# Shaping an antibody interface on an acyl-CoA thioesterase

How does an antibody fit a surface where opposite charges sit side by side? This site on an alphaproteobacterial acyl-CoA thioesterase mixes arginines with glutamates, so a charge that suits one residue may repel its neighbour. Among them lie small hydrophobic side chains and a glycine-serine loop.

Target sequence: MNNVVHYKLFDTAINSWLIEAGLLDPLNGSVIGLVVETGCRYHAEAAFPDRITAGIAVERLGGSSVTYEIGLYRNDAQTAFADGRFVHVYVDKASRRPVALPGPWREKLAEICQ

Starting antibody Fv: VH: QVQLQQSGAELVKPGASVKLSCKASGYTFTDYDIYWVKQRPGQGLEWIGEIHPFVGGTNFNEKFKSKATLTVDKSSSTAYMQLSSLTSEDSAVYYCTRENKYTYWGQGTLVTVSA VL: DIQMTQSPASLSVSVGETVTITCRASENVGKLLAWYQQKQGKSPQLLVYAASKLADGVPSRFSGSGSGTQYSLKINSLQSEDFGSYYCQHMYKLPFTFGGGTKLEIK

Computed backbone of the complex, before any changes:
């Protein structure tokens, strides 16, 4: 599995969690997340037919930004084969200016703070 | 050893401006917002605003929006706050602090506005 | 803005006593609440975050509790080094406002 696939899995994990939490509406929402910094560490390879799962946590909550930590796991492994760190800045879709995270966002994200 | 080192005390005249600095070390400067806090004797603590060191975006307490200007210099890992049109109400200690639990605070900068 | 009302404004107590300081928010802050201690001439120091979690190195005689709009900081078996000012702060939404403070004096 190459770096492009790992970054896509990390991005999908973050966005899926936000959608499931009711925080992100990809079709009708006025707020989008911009990735402003990323980093990855690879500990082992994953390949077909491995099952891939993601664990997500919040390292920090800023006024308009969030740092996510994501672990990728193959099959039933207890140790991540890859982990990533992503800084998102949330902006208004039209103006592209940072927006303050609303209280409900911060409350929900705080539930998965480390 | 995260450190926020603030600039020295300022004695200024009413109507002038002052620019305070906050130099960060011991961490990746662009990973965390810098917040600024005002403390007048007997008035407690007031959150002024924040700056995102990577994008330079700011958010303010509305009370301070026309008073304070926040900037960063990423190359020196330094945040700045400029206070304009100073009055005696601006005499206070000003702290910079790093977001995320507010664990790390600068030592404070005393600003005295002499009437 | 969310107003944080802190009480009492000042308190005189003896070493060994138990103290409770309260903080009321004008609206729900979702347990996104911190407590700080400030000794004279020093920067504030974090005691409690997320309403009830102790910051590293904080003695276990400190505890935080609460939810919604009502929060408390409790200091059991007060020590002489505990005098100073105490502040709450919410981190629910911008601006992250502080309570008015409580000055704790040792008799």

All structures and binding outcomes here come from computational prediction, not measurement. Numbering is sequential along each chain. Antibody residues are marked heavy or light, and unmarked residues belong to the target. Each design is compared with the parent, the best design so far.

## The helix and the charged strands

Light L32W replaces a CDR-L1 leucine that rests against R106 and A110 on the target helix. The predicted interaction suffers badly. No reliable binding pose emerges, so the new contacts are unknown, but the bulky indole may not fit where leucine does.

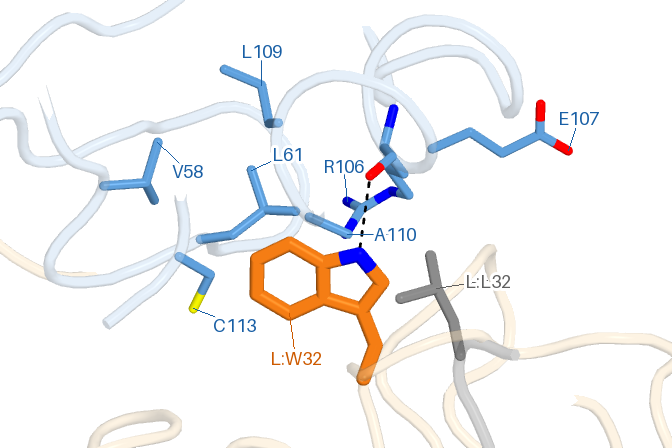
Light L32W is shown near R106, E107 and A110, with the old side chain gray, the new one orange and target residues blue. These views use one predicted model apiece and draw its polar contacts as dashes; some don't hold up in repeat predictions, and the text doesn't count them.

Heavy E99Y + light G30Y changes a CDR-H3 glutamate that forms a salt bridge with R60 and a CDR-L1 glycine that only grazes E107. Under this variant, binding is predicted to be strongly disfavoured. The complex cannot be placed with confidence, and either the lost charge or the added bulk could be responsible.

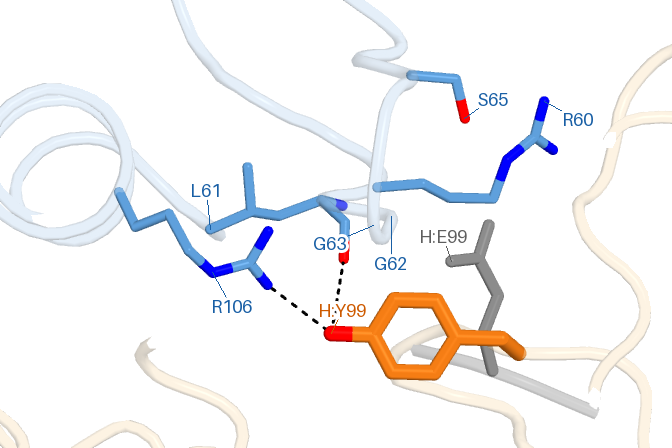
Heavy E99Y is shown with R60, L61, G62 and G63.

Heavy D31E lengthens a CDR-H1 aspartate that pairs with R85, lies close to the like-charged E37, and hydrogen-bonds to R60 through its backbone. The variant is predicted to bind about as well as the parent. Glutamate keeps these relationships and adds packing against E37, so the balance of attraction and repulsion probably changes little. The edit is not kept.

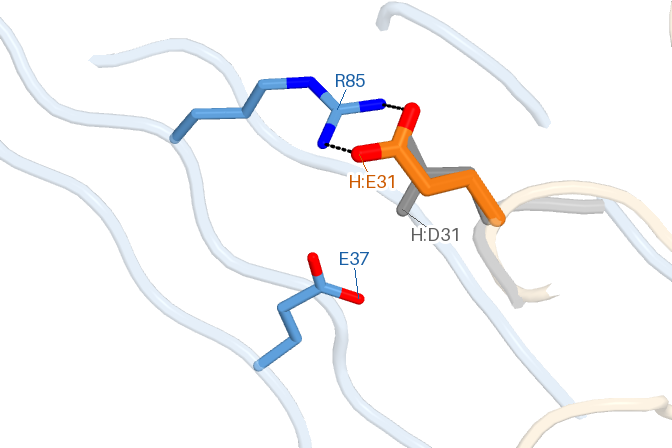
Heavy D31E is shown with E37 and R85.

Heavy E99L + light Y92T replaces the salt-bridge partner of R60 and a CDR-L3 tyrosine lying against G103 and E107. The computed verdict is strongly destabilizing for binding, with no dependable pose. Leucine cannot pair with arginine and threonine covers less helix than tyrosine, but these possible costs cannot be separated.

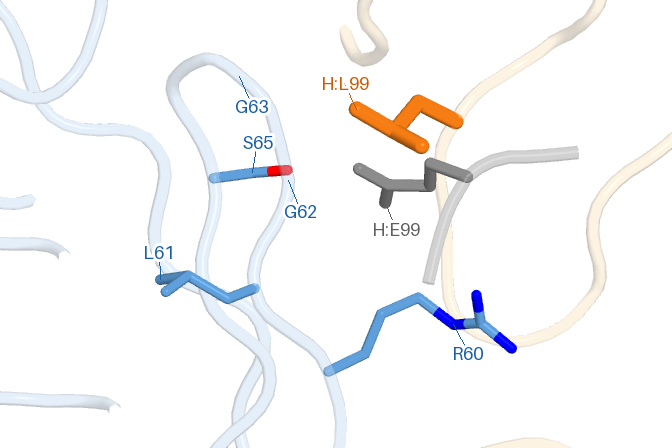
Heavy E99L is shown with R60, G62 and G63.

## Contacts across the strands, loop and helix

Heavy F54L + light Y92Q removes two aromatic rings, one in CDR-H2 touching V36 and the other against G103 and E107. I'd call this pair a heavy loser for predicted binding. There is no trustworthy pose to inspect, though losing broad, flat packing surfaces is a plausible cause.

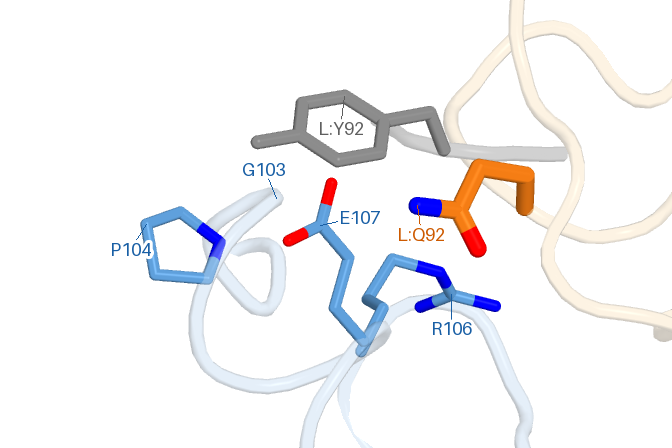
Light Y92Q is shown with G103, P104, R106 and E107.

Heavy E50I + light L32N changes a CDR-H2 glutamate that hydrogen-bonds to the G63 backbone and the leucine against R106 and A110. Predicted engagement of the target wanes sharply, and the antibody finds no convincing placement. Isoleucine cannot make that hydrogen bond, while asparagine offers less nonpolar surface than leucine. Either could matter.

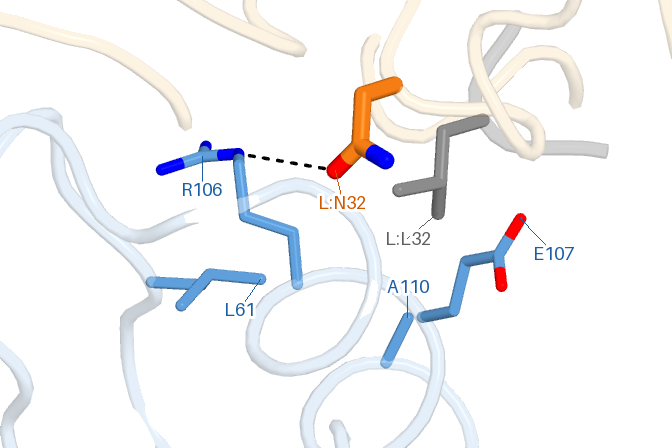
Light L32N is shown with L61, R106, E107 and A110.

Heavy D31Y replaces the aspartate between E37 and R85 with an uncharged ring. The predicted interaction is essentially unaffected. Tyrosine leans on both residues and retains the backbone bond to R60. New packing and relief from repulsion may offset the lost salt bridge, which appears dispensable. The parent stays as it is.

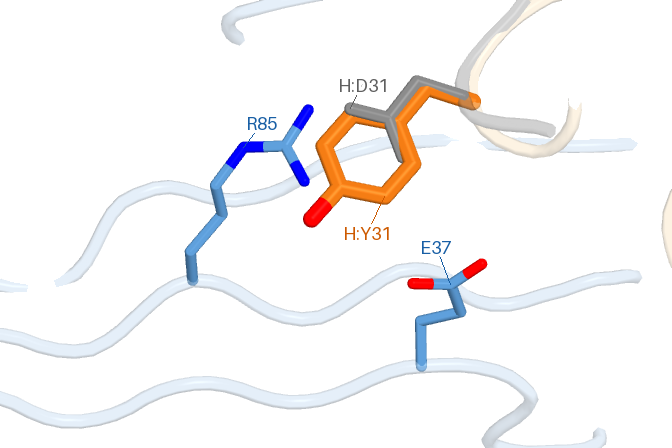
Heavy D31Y is shown with E37 and R85.

Heavy F54L + light Y92D exchanges the ring on V36 for leucine and the ring on G103 and E107 for aspartate. Under these edits, the modelled interaction is strongly disfavoured. No credible pose results. An acid near E107 could be repelled, but the pair also fares badly with uncharged glutamine at light 92, so charge need not be the whole explanation.

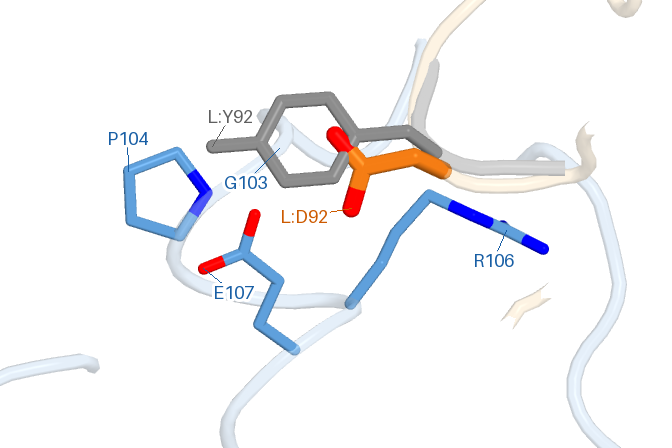
Light Y92D is shown with G103, P104, R106 and E107.

## The glycine-serine loop and its neighbouring strands

Heavy H52L replaces a CDR-H2 histidine that just brushes S65. The variant is predicted to bind more avidly than the parent. Leucine settles against V89, suggesting that a nonpolar side chain suits this patch of strand better than a polar imidazole. The gain belongs to this single edit, and the design becomes the parent.

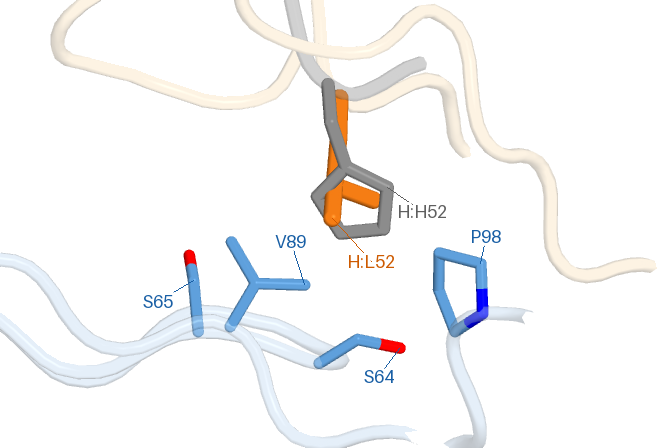
Heavy H52L is shown with S64, S65, V89 and P98.

Heavy D33E + heavy T58A changes a CDR-H1 aspartate bonded to the G63 backbone and a CDR-H2 threonine with no lasting target contact. The computed verdict is stabilizing for binding, and both edits carry forward.

Heavy E33 forms a salt bridge with R60, lies against G62, and hydrogen-bonds to the backbone of G63, S64 and S65 and to the S65 side chain. Heavy A58 only skims R97 and P98. Nearby, heavy D31 gains packing on E37 and V87, and heavy E50 on G63. The extra methylene at heavy 33 plausibly lets the carboxylate reach the loop's backbone NH groups, although neither edit is tested alone.

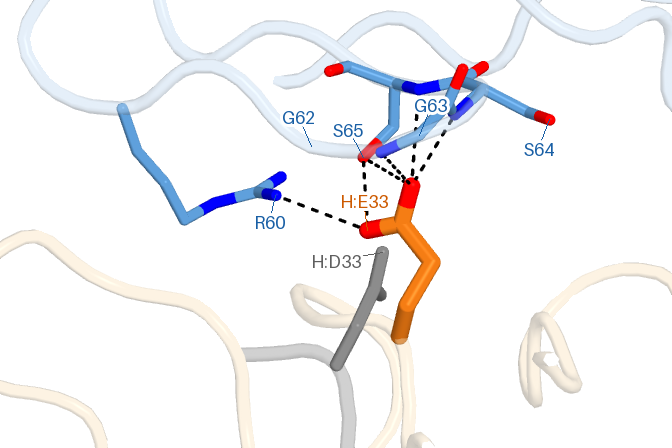
Heavy D33E is shown with R60, G62, G63, S64 and S65.

Heavy D31S + light K93E changes the aspartate beside E37, R85 and V87, along with a CDR-L3 lysine in glancing contact with G103 and R106. I'd call the pair a winner for predicted binding, and it becomes the parent.

Heavy S31 gives up the R85 salt bridge but hydrogen-bonds to E37, keeping the V87 contact and the backbone bond to R60. Light E93 remains peripheral. Turning repulsion into a hydrogen bond may help, as may reversing the charge near R106. The tyrosine result suggests that merely removing the charge at heavy 31 is not enough, but the credit here cannot be divided.

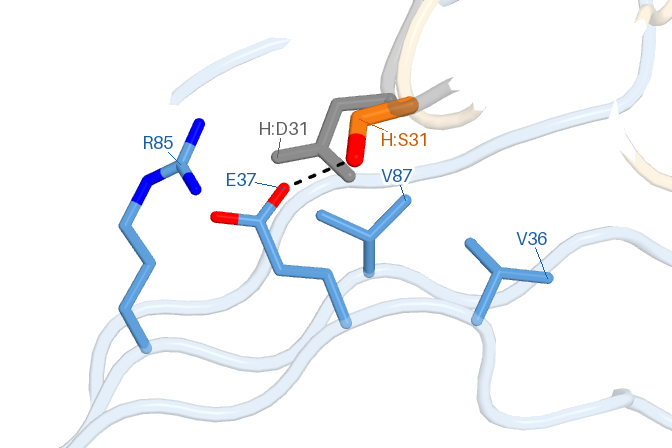
Heavy D31S is shown with V36, E37, R85 and V87.

Heavy T28R + heavy E99Q replaces a CDR-H1 threonine at the fringe of E37 and the glutamate that pairs with R60 and rests on G62. Modelled engagement persists about unchanged. Heavy R28 packs against E37 and forms a salt bridge with it, while heavy Q99 has no consistent contact. One ion pair may compensate for the other, or heavy E33 may already satisfy R60. Neither edit is kept.

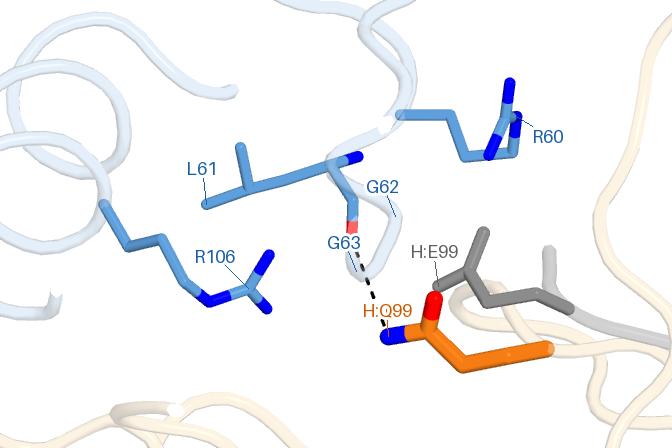
Heavy E99Q is shown with R60, L61, G62 and G63.

## CDR-L3 and the surface around R106

Light M91T replaces a methionine whose backbone hydrogen-bonds to R106. The computed interaction is largely unaffected. Threonine makes the same bond, probably because a main-chain contact depends little on the side chain. The parent is retained.

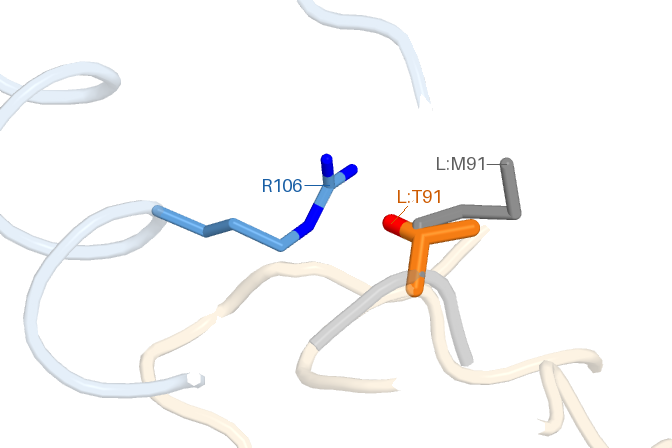
Light M91T is shown with R106.

Heavy F54L + light Y92D returns on the current parent, where heavy F54 touches V36 and light Y92 covers G103 and E107 and bonds to R106 through its backbone. Under this variant, predicted binding is strongly disfavoured.

This time there is a pose to read. Heavy L54 still meets V36, but light D92 loses the tyrosine's contacts and puts a negative charge near E107. Light L32 gains contact with E107, while heavy S31 leaves V87 and heavy Y32 loses a hydrogen bond to R85. This points toward the tyrosine edit, without clearing heavy F54L.

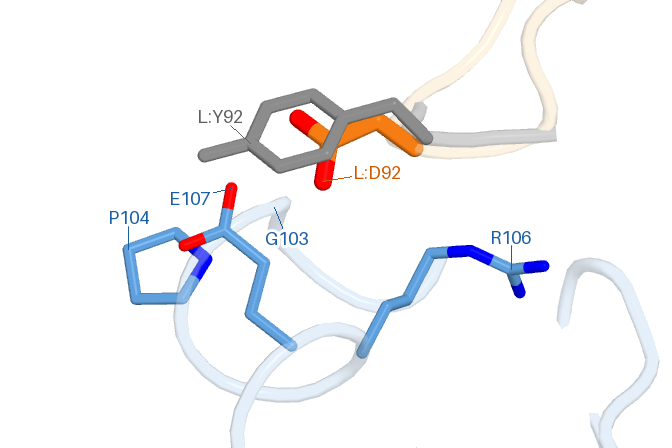
Light Y92D is shown with G103, P104, R106 and E107.

Heavy E50S + light F96D changes a glutamate that touches G63 and hydrogen-bonds to S64, and a CDR-L3 phenylalanine against G63 and R106. The variant is predicted to bind less avidly than the parent and is set aside.

Neither new residue holds a contact. Heavy E33 gains packing on G63 but loses its R60 salt bridge, heavy S31 leaves V87, and light E93 picks up a bond to the G103 backbone. The shorter side chains probably leave the loop poorly supported, and the aspartate finds no compensating pairing with R106.

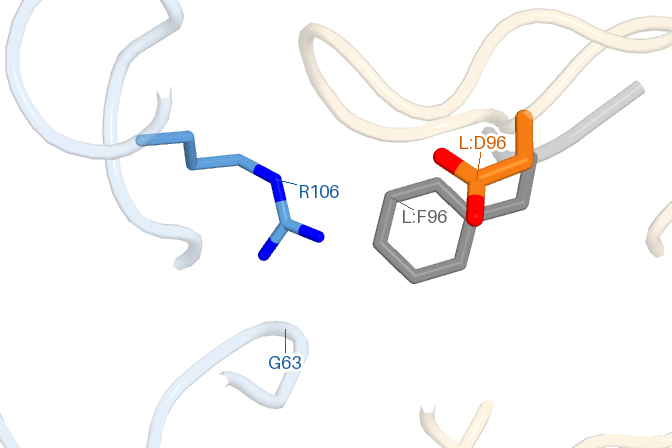
Light F96D is shown with G63 and R106.

## The whole interface

The best design carries heavy D31S + heavy D33E + heavy H52L + heavy T58A + light K93E. It is predicted to bind far better than the starting antibody, with moderate confidence in the modelled interface.

Final antibody Fv: VH: QVQLQQSGAELVKPGASVKLSCKASGYTFTSYEIYWVKQRPGQGLEWIGEILPFVGGANFNEKFKSKATLTVDKSSSTAYMQLSSLTSEDSAVYYCTRENKYTYWGQGTLVTVSA VL: DIQMTQSPASLSVSVGETVTITCRASENVGKLLAWYQQKQGKSPQLLVYAASKLADGVPSRFSGSGSGTQYSLKINSLQSEDFGSYYCQHMYELPFTFGGGTKLEIK

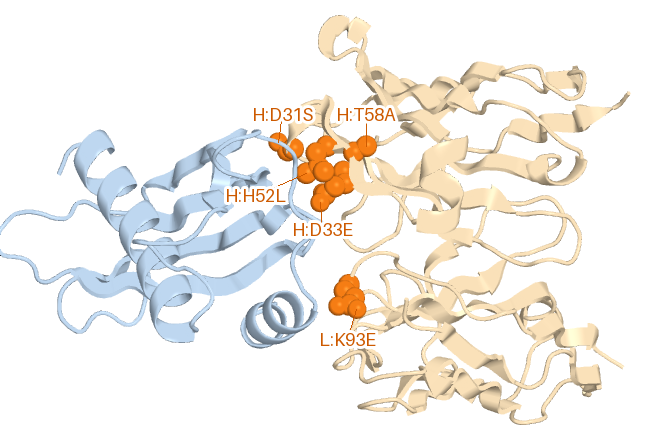
The whole final complex is shown with the target pale blue, the antibody pale orange and side chains that differ from the start as orange spheres.

At R60 and the G62–S65 loop, the predictions favour acids with enough reach: heavy E33, supported by heavy E50 and heavy E99. Over the strands they favour nonpolar packing, most clearly from heavy L52, which ends up against V89, P98 and S64, with heavy F54 on V36. Beside E37, a small hydrogen-bond donor at heavy 31 fits well, though that position tolerates variety, as does light 91. Heavy A58 and light E93 accompany gains, but their own contributions are unresolved.

Along the helix, the predictions favour keeping leucine at light 32 and aromatic rings at light 92 and light 96. They argue against tryptophan at light 32 and, less certainly because the edits come in pairs, against trading those rings for smaller polar or acidic residues, stripping the acid from heavy 50, or making heavy 99 hydrophobic.